The target was a DRTGG domain-containing protein from Eubacteriales, and the binder was an antibody Fv made of two chains, VH and VL. Structures and outcomes alike came from a prediction model, not from measurement, so the effects described here may not carry over to real binding.

Target sequence: MTNLELEGLGFVPAGPVPEHEVTGGFCCDLLSWAMSRCTEGKVWFTVMGNINTVAVASLADAAAVVLCQEATWMPDALERAAQQGVALFTTDLPAYEAALVLARRLGQL

Starting design, VH and VL: VH: QVQLLQSGAELVRPGASVTLSCKASGYTFSDFEYHWVKQTPVRGLDWIGAFEIENGETASNQKVKGRAILTADKSSSTAYMELRSLTSEDSAVYYCTRFDPFELYFVWGTGTTVTVSS VL: DVLMTQTPLSLPVSLGGQASISCRSSQSHGKGIANRLLEWYLQKPGQSPKLLIYKGSNLYSGVPDRFSGSGSGTDFTLKISRVETEDLGVYYCFQLGGEPFTFGGGTKLEIK

Computed backbone of the complex, before any changes:
């Protein structure tokens, strides 16, 4: 599947969604550990809606970042994501529940 | 110029607790993730744990067995590590560090020497 | 844990000579990323560690270009092309590729 299908799972796009293949997902709320957990094409579920999250996602070649628990993306994060081709989404779900939605779609349960 | 100024040397008794402080100079304290590193002459450098200011998330090395409590005070731009149930093996220099997510490196504090006297 | 094996433990050199320090990790974290997940530090007596190299090969600001980092996967090397007295101390590698983050055991660079 690609990240273009994430909206169909209930994840709301927060800007442009440059197409990227999805290889899996992970949950992480530590920026330094996201670098070790994020391999190419992972969907990152987090509550960190700042520009630093976008910087890490870009370097790790994430397929998307899903901001969980009704958190909102900071304006500078949205701008940087558009510049660097990082797909951003939001959800009201907690990170674990959001990750399970993706895992079910990927047949990883 | 951004600096991480750590508290002064501590002399403590076995079984006690100590709280180490790390004051960041600069307005961006809450935008960063802070880590702690232990150094002894025998074992060298050991990563202790991390604290993300924005969400309060922590992680720690199992070697500290849950004895390290990481916190912060945003109003004073200060990160803290409380180390409980001290033994002579906890005598070390402790560094705080700030993770830079744009370049993927750490900025190091000045270090605090803790001596646990038996 | 990702184990970082650093060699040699002690490295005597002549002033103006060359030095080469090896760091090997017990596992790799994929293509390209391994070069971004390794740092080199120098620690002088009584000082905190000072960053030399990050992301495997990037020179930190103010570090002389006689320092270079290379390698990928599990094998990384720090080279000093012309050793000066300010370069003496203990060198550490540090990995960000696996949880928990781990340091190499150190290499003491000293004048023979």
């Amino acid at each position: 599947m690609t990240n273009l299908e994430l909206e169909g799972l209930g994840f709301v796009p927060a800007g442009p969604v440059p197409e990227h293949e999805v290889t899996g997902g992970f949950c992480c709320d530590l920026l330094s550990w996201a670098m070790s957990r994020c391999t190419e094409g992972k969907v990152w579920f987090t509550v960190m809606g700042n520009i630093n999250t976008v910087a890490v996602a870009s370097l790790a070649d994430a397929a998307a970042v899903v901001l969980c628990q009704e958190a909102t993306w900071m304006p500078d994060a949205l701008e940087r994501a558009a510049q660097q081709g990082v797909a951003l989404f939001t959800t009201d779900l907690p990170a674990y529940e959001a990750a399970l939605v993706l895992a079910r779609r990927l047949g990883q349960l | 110029q951004v600096q991480l100024l750590q508290s002064g040397a501590e002399l403590v008794r076995p079984g006690a607790s100590v709280t180490l402080s790390c004051k960041a100079s600069g307005y961006t304290f809450s935008d960063f993730e802070y880590h702690w590193v232990k150094q002894t002459p025998v074992r060298g450098l050991d990563w202790i744990g991390a604290f993300e200011i924005e969400n309060g998330e922590t992680a720690s090395n199992q070697k500290v067995k849950g004895r390290a409590i990481l916190t912060a005070d945003k109003s004073s731009s200060t990160a803290y590590m409380e180390l409980r149930s001290l033994t002579s093996e906890d005598s070390a220099v402790y560094y705080c560090t700030r993770f830079d997510p744009f370049e993927l490196y750490f900025v190091w504090g000045t270090g605090t020497t803790v001596t646990v006297s038996s | 844990d990702v184990l970082m094996t650093q060699t040699p433990l002690s490295l005597p050199v002549s002033l103006g000579g060359q030095a080469s320090i090896s760091c090997r990790s017990s596992q790799s974290h994929g293509k390209g990323i391994a070069n971004r997940l390794l740092e080199w530090y120098l620690q002088k007596p009584g000082q905190s560690p000072k960053l030399l190299i990050y992301k495997g090969s990037n020179l930190y600001s103010g570090v002389p270009d006689r320092f270079s980092g290379s390698g990928s996967g599990t094998d990384f090397t720090l080279k000093i092309s012309r050793v000066e007295t300010e370069d003496l101390g203990v060198y550490y590698c540090f990995q960000l590729g696996g949880e928990p983050f781990t340091f190499g055991g150190g290499t003491k660079l000293e004048i023979k």

Residues were numbered sequentially along each chain. In the predicted complex, the Fv sat on a surface built from target helices (including Leu31 to Arg37, Ile51 to Ala60, and Arg80) and the loops beside them (Asp29, Leu30 and Val47 to Asn50). VH covered most of it. In CDR-H1, VH Glu33 hydrogen-bonded to target Ser32 and to the backbone of Leu31 and Ser32, while VH His35 also bonded to Ser32. CDR-H2 lay over the loops, and CDR-H3 placed Phe99, Pro101, Phe102 and Leu104 against the helices. VL added Leu37 against target Met35, Phe101 against Ser32 and Trp33, and Glu99, which formed a salt bridge with Arg37. This design was the first parent, the running best against which each candidate was compared.

The first candidate carried VH F102Y + VL E99K. VH Phe102, in CDR-H3, packed on target Asn52 and Ala55. VL Glu99, in CDR-L3, packed on Trp33 and Arg37, hydrogen-bonded to Ser36 and paired its charge with Arg37. Given both substitutions, the variant was expected to fall short of the parent in binding the target, so the parent stayed. Neither new side chain was placed reliably enough to list its contacts. A lysine facing Arg37 would probably have swapped attraction for repulsion, but the pair was tested together and the share of F102Y is unknown.

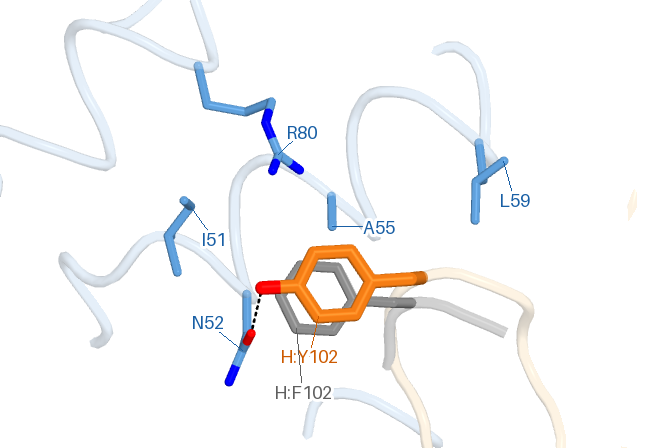
VH F102Y near target Ile51, Asn52, Ala55, Leu59 and Arg80, with the old side chain in gray, the new one in orange and the target's residues in blue. Dashes in these pictures mark polar contacts in a single prediction; the discussion ignores those that don't recur across predictions.

The next candidate had one substitution, VH E54K in CDR-H2. Glu54 hydrogen-bonded to the side chain of target Asn50, in the loop. The predicted binding verdict for E54K was worsened, and the parent was kept. The model offered no trustworthy position for Lys54, so its contacts cannot be described. The likeliest reason is that reversing the charge and lengthening the side chain disturbed the bond to Asn50.

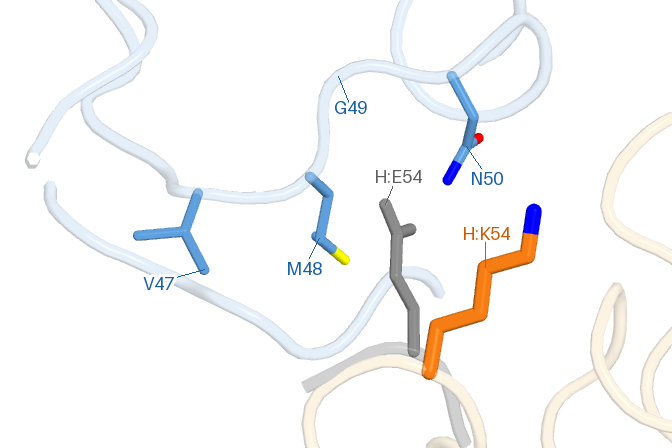
VH E54K beside target Val47, Met48, Gly49 and Asn50.

VH E57Y + A59S came next, two substitutions near the end of CDR-H2. Glu57 packed on target Asp29 and Leu30, with its negative charge close to that of Asp29. Ala59 packed on Trp33. In the presence of E57Y + A59S, predicted binding to the target appeared diminished, and the parent was unchanged. Neither new residue settled into a dependable pose. The substitution removed a like-charge contact, but perhaps the bulky tyrosine was hard to fit there. The contacts cannot show whether it or the serine did the harm.

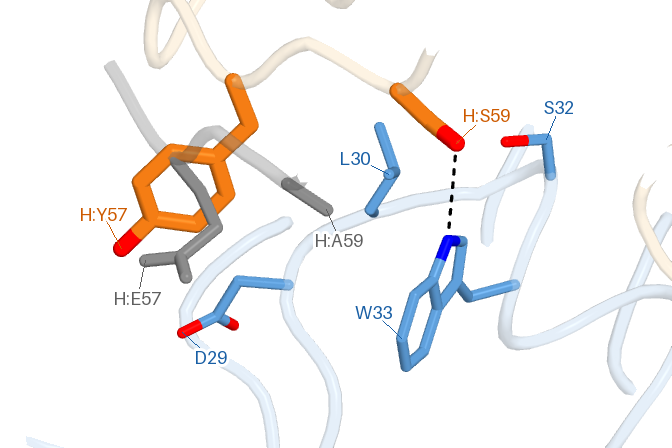
VH E57Y + A59S with target Asp29, Leu30, Ser32 and Trp33.

The fourth candidate joined the chains again, with VH E33I + VL E99L. VH Glu33 packed on target Leu30 and made the hydrogen bonds to Leu31 and Ser32 described above; VL Glu99 held Ser36 and Arg37. With both substitutions in place, the binder was predicted to underperform the parent, which was retained. The new contacts could not be read with confidence. Both replacements were greasy side chains that can neither hydrogen-bond nor carry charge, so lost polar contacts are a reasonable explanation, though not one that can be divided between the two positions.

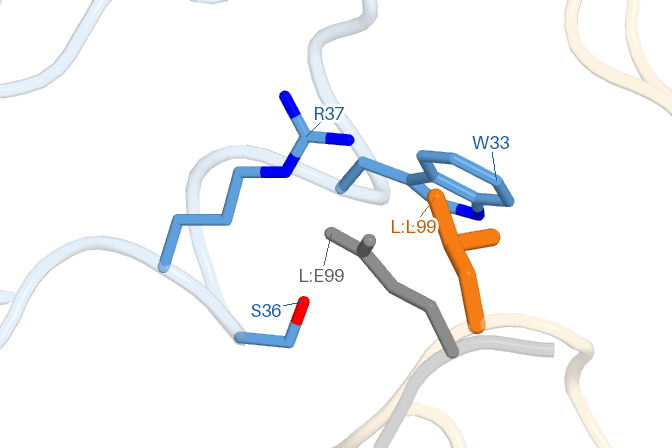
VL E99L, laid onto the earlier design's pose, near target Trp33, Ser36 and Arg37.

Two CDR-H2 substitutions followed, VH E52V + N55R. Glu52 packed on target Met48. Asn55 packed on Val47 and hydrogen-bonded to the backbone of Asp29. Given E52V + N55R, the variant was expected to fall far short of the parent, so nothing was carried forward. Again the model did not settle on a position for either side chain. An arginine might have been hoped to attract the acidic Asp29, but no such gain showed in the prediction. Its size may have been too much for a spot that held a small polar residue.

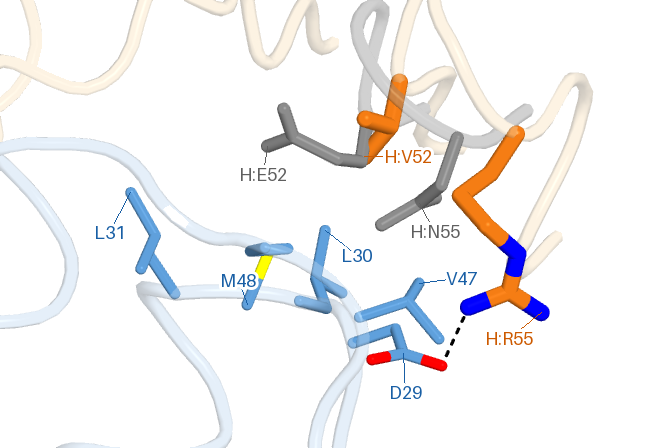
VH E52V + N55R around target Asp29, Leu30, Leu31, Val47 and Met48.

VH E33N then tested Glu33 alone, the CDR-H1 residue bonded to target Leu31 and Ser32. The predicted binding verdict was strongly worsened, and the parent stood. No reliable contacts were available for Asn33. Asparagine is still polar, but it is shorter than glutamate and uncharged, so it probably could not replace the same set of hydrogen bonds.

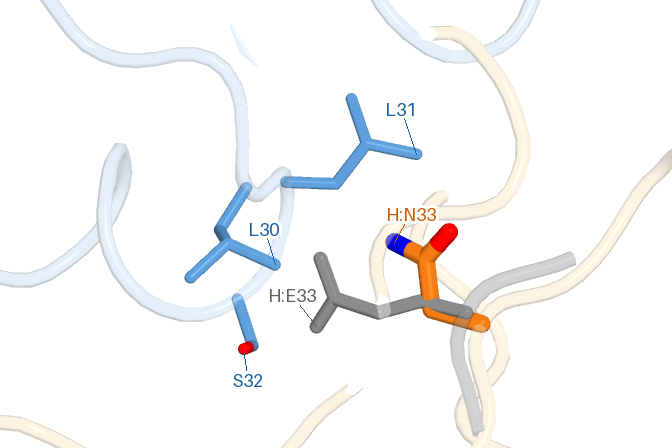
VH E33N, laid onto the earlier design's pose, with target Leu30, Leu31 and Ser32.

VH E57A returned to the position where glutamate sat close to the like charge of target Asp29 while packing on Asp29 and Leu30. In the presence of E57A, predicted binding to the target appeared enhanced, and this candidate became the new parent. Ala57 still packed on Asp29 and Leu30, and VH Glu33 gained packing on Leu31. The probable benefit was relief of the repulsion between two acids, with the local packing kept.

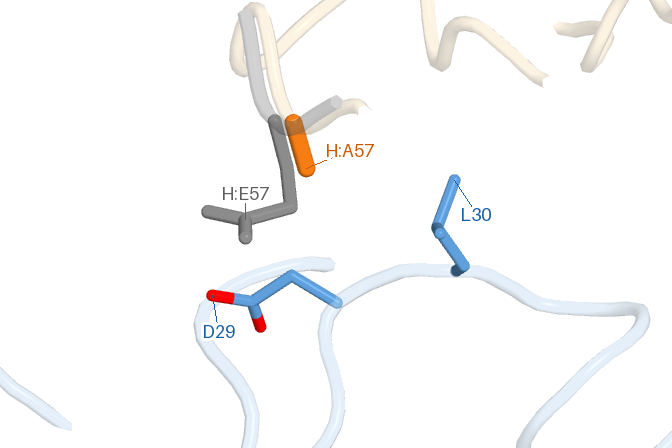
VH E57A against target Asp29 and Leu30.

On that parent, VH N55S replaced the CDR-H2 asparagine whose side chain hydrogen-bonded to the backbone of target Asp29. With N55S in place, the binder was predicted to outbind the parent, and it took over that role. Ser55 kept the hydrogen bond and also packed on Asp29 and Met48. Nearby, VH Asp31 now packed on Asn50, Glu52 on Leu30 and Glu54 on Met48, while VH Trp47 lost its packing on Trp33 and VL Glu99 lost its packing on Arg37. A smaller polar residue seems to have let the loop sit more closely while keeping its key bond.

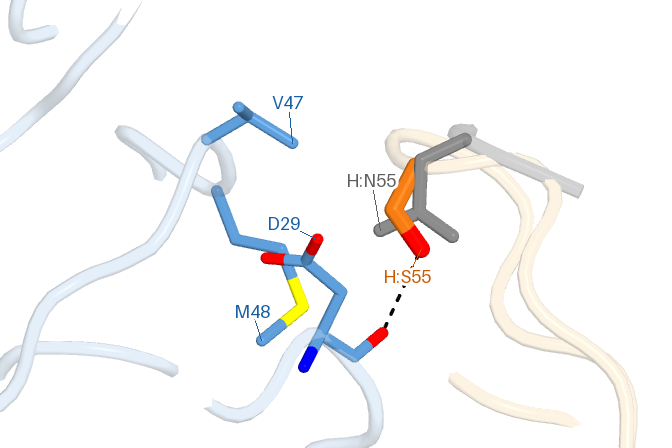
VH N55S beside target Asp29, Val47 and Met48.

VL L59R moved to CDR-L2, where Leu59 had no steady contact with the target. Given L59R, the variant was expected to roughly equal the parent, and the parent was kept. Arg59 made no steady contact either. This position apparently lay outside the interface, so even a change from greasy to positively charged had little to act on.

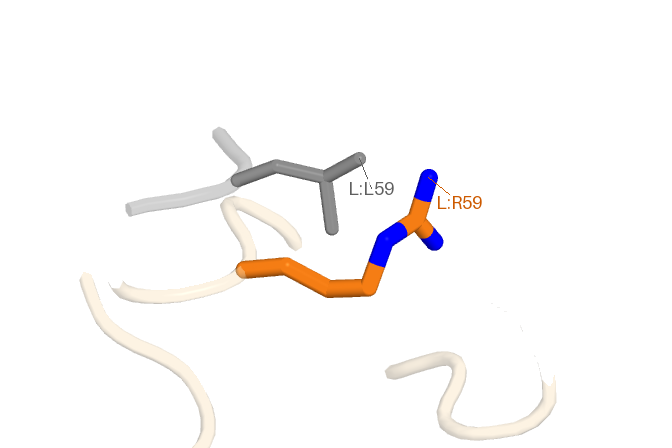
VL L59R, with no target residue close enough to be drawn.

VL R36A affected CDR-L1, where Arg36 only grazed target Met35. The predicted binding verdict was steady, and the parent remained. Ala36 had no steady contact with the target. VL Ile33 began to pack on Met35, while VH Asp31 lost its packing on Asn50 and VH Phe99 its packing on Met35. Trimming a side chain that did so little probably cost little, and the small shifts elsewhere may have offset one another.

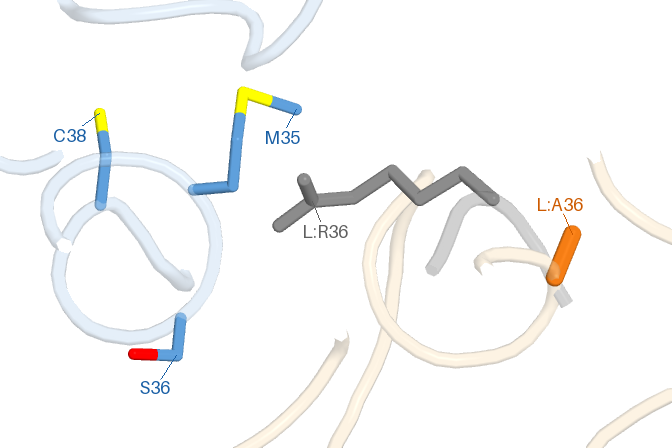
VL R36A near target Met35, Ser36 and Cys38.

The next candidate combined VH E54R + F102L. In the parent, Glu54 packed on target Met48 and hydrogen-bonded to Asn50 and to the backbone of Gly49. Phe102 packed on Ile51, Asn52, Ala55 and Arg80. In the presence of E54R + F102L, predicted binding to the target appeared greatly diminished, and the parent stayed. Neither new side chain had a pose worth interpreting. One substitution reversed a charge and the other removed an aromatic ring; either could have hurt, and this candidate could not separate them.

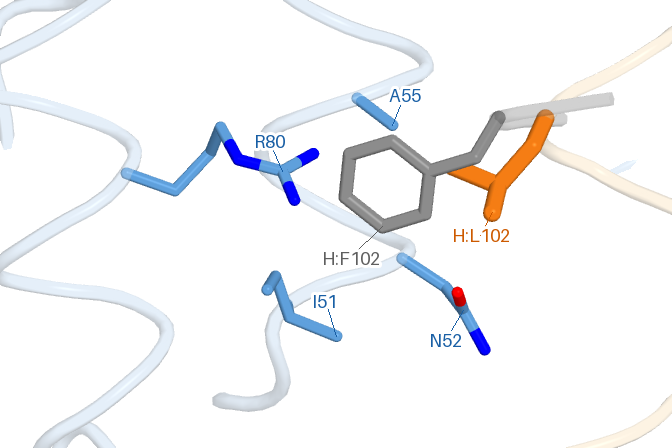
VH F102L, from the E54R + F102L candidate, with target Ile51, Asn52, Ala55 and Arg80.

VH F32L + S55H paired a CDR-H1 residue that only brushed target Asn52 with the serine that bonded to the backbone of Asp29 and packed on Asp29 and Met48. With both substitutions in place, the binder was predicted to underperform the parent by a wide margin, so neither was adopted. Leu32 had no steady contact. His55 packed on Val47 and Met48 but lost the hydrogen bond to Asp29. VH Glu52 lost its packing on Leu30, and Glu54 lost both its packing on Met48 and its bond to the Gly49 backbone. The bulkier histidine probably disturbed the loop, though a contribution from F32L cannot be excluded.

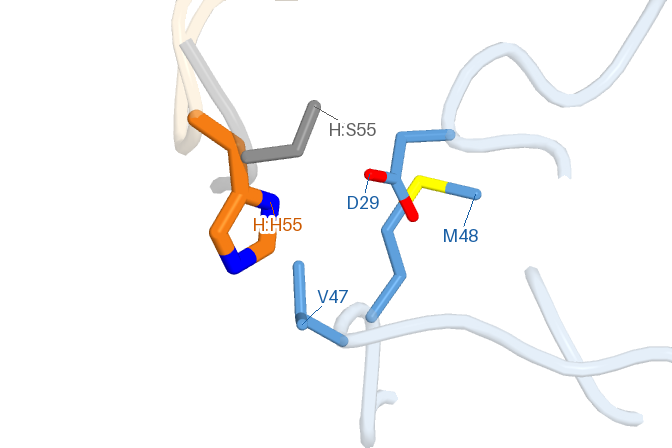
VH S55H, from the F32L + S55H candidate, near target Asp29, Val47 and Met48.

VH F102L was then tried by itself, replacing the CDR-H3 ring that packed on target Ile51, Asn52, Ala55 and Arg80. Given F102L, the variant was expected to fall short of the parent, which was retained. Leu102 made only slight contact with Ala55, Leu59 and Arg80, and VH Phe99 lost its packing on Met35. Leucine is also greasy, so the likely loss was the broad, flat surface of the aromatic ring.

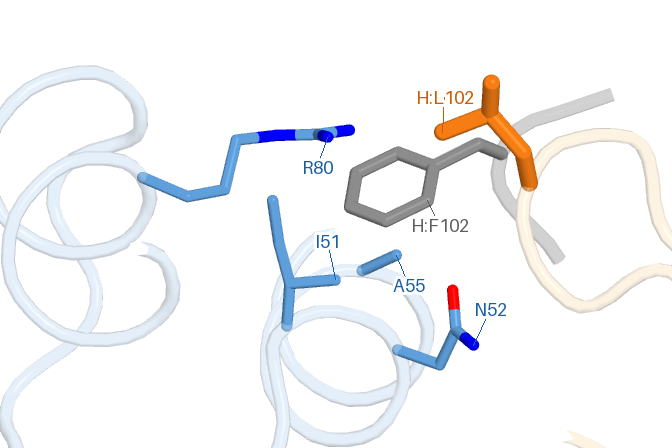
VH F102L on its own beside target Ile51, Asn52, Ala55 and Arg80.

VH S55T added one methyl group to the serine in CDR-H2 that held the backbone of target Asp29 and packed on Asp29 and Met48. The predicted binding verdict was worsened, and the parent was unchanged. Thr55 kept all of those contacts. Elsewhere, VH Ala50 gained packing on Leu30, VH Asp31 lost its packing on Asn50, and VH Glu54 lost its hydrogen bond to the Gly49 backbone. The contacts at position 55 do not explain the decline; the lost Glu54 bond may be part of it.

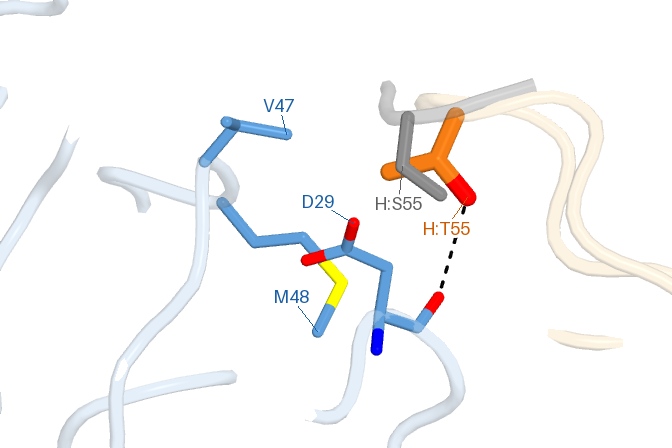
VH S55T around target Asp29, Val47 and Met48.

VH E33V came back to the CDR-H1 glutamate, which packed on target Leu30, Leu31 and Ser32 and bonded to Ser32 and to the backbone of Leu31 and Ser32. In the presence of E33V, predicted binding to the target appeared greatly diminished, and the parent held. Val33 had no steady contact, and the whole pose shifted. VH Glu52 formed a new bond to the Leu31 backbone, but His35 lost its bond to Ser32. Valine cannot supply the hydrogen bonds that glutamate made, which probably loosened the centre of the interface.

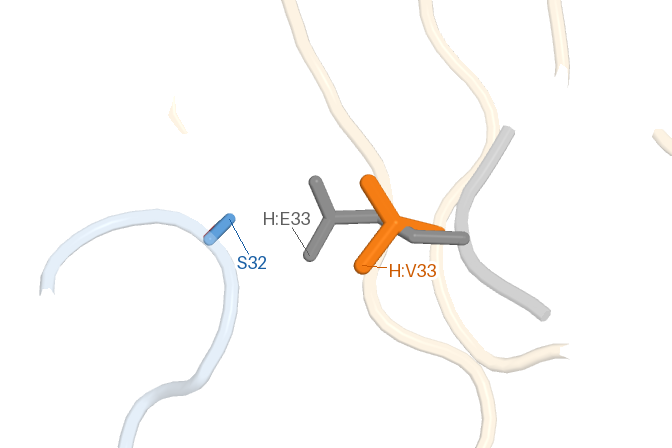
VH E33V near target Ser32, with the old binder laid onto the new pose.

VH F32Q + VL G97A changed two residues at the margins. VH Phe32 only skimmed target Asn52, and VL Gly97, in CDR-L3, only skimmed Ser36. With both substitutions in place, the binder was predicted to outbind the parent, and this candidate became the new parent. Gln32 and Ala97 touched the same residues just as lightly. VH Glu54 gained packing on Asn50 and VL Ile33 on Met35, while VH Asp31, Glu33 and Phe99 each lost a packing contact. Polar glutamine may suit the edge near Asn52 better than phenylalanine, but the contacts do not clearly explain the gain, and it cannot be assigned to either substitution.

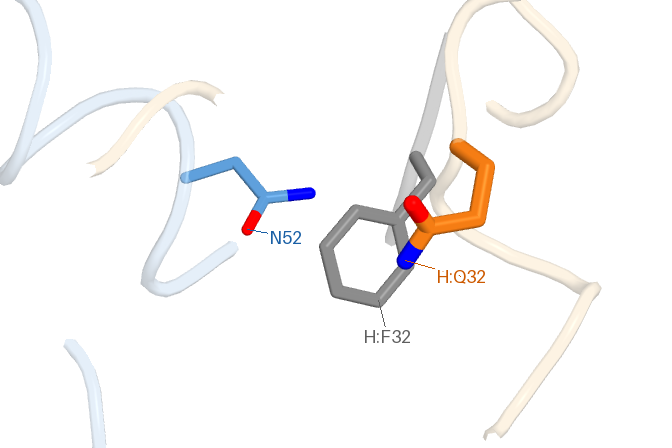
VH F32Q, from the F32Q + VL G97A candidate, beside target Asn52.

The last candidate was VH F99W + P101A, both in CDR-H3. Phe99 packed on target Leu31 and Ser32, and Pro101 on Asn52. Given F99W + P101A, the variant was expected to about equal the parent, so the parent was not replaced. Trp99 packed on Leu31 and Ser32 and reached Met35 and Val56 as well. Ala101 still packed on Asn52, and VH Asp31 regained packing on Asn50. The larger ring found more surface, yet no overall gain was predicted, and the contacts do not say why.

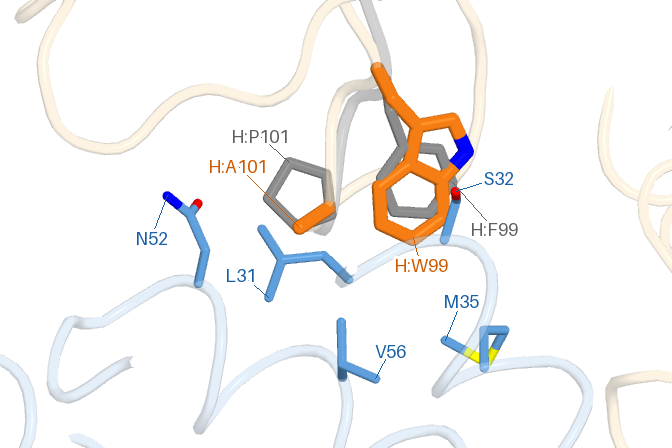
VH F99W + P101A with target Leu31, Ser32, Met35, Asn52 and Val56.

The best design overall was therefore the candidate with VH F32Q + VL G97A, built on the earlier E57A and N55S. It was predicted to bind far better than the starting design.

Final design, VH and VL: VH: QVQLLQSGAELVRPGASVTLSCKASGYTFSDQEYHWVKQTPVRGLDWIGAFEIESGATASNQKVKGRAILTADKSSSTAYMELRSLTSEDSAVYYCTRFDPFELYFVWGTGTTVTVSS VL: DVLMTQTPLSLPVSLGGQASISCRSSQSHGKGIANRLLEWYLQKPGQSPKLLIYKGSNLYSGVPDRFSGSGSGTDFTLKISRVETEDLGVYYCFQLAGEPFTFGGGTKLEIK

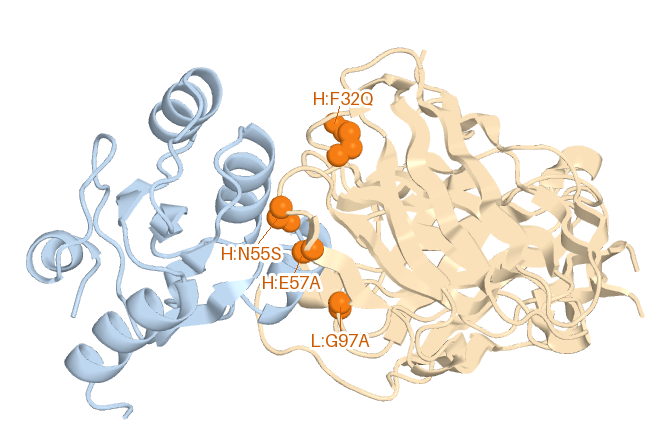
The whole final complex, with the target in pale blue, the binder in pale orange and the side chains that differ from the start as orange spheres.

Taken together, the predictions favored a binder with a firm polar centre, small residues over the Asp29 loop and aromatic packing on the helices. VH position 33 called most clearly for glutamate, which bonded to target Ser32 and the backbone of Leu31 and Ser32. Asparagine and valine were each predicted to be much worse there, and isoleucine also failed, though in a pair. VH Glu54 was favored beside Asn50 and Gly49: lysine alone was worse, and arginine failed alongside another change. VL Glu99 suited Arg37 and Ser36, but both of its replacements were tested in pairs, so that lesson is less certain.

Near target Asp29, small side chains did best. At VH 57, alanine kept the packing without placing a second negative charge close by. At VH 55, serine was preferred to asparagine and to threonine, and the larger arginine and histidine both appeared in candidates that fared much worse.

On the helices, VH position 102 favored phenylalanine over leucine, while tyrosine there remains unresolved. VH 99 and 101 tolerated tryptophan and alanine together. VL 36 and 59 mattered little, so changes there are unlikely to repay the effort. The main things to avoid were losing the glutamate at VH 33, reversing the charge at VH 54, crowding VH 55 and placing another acid against Asp29.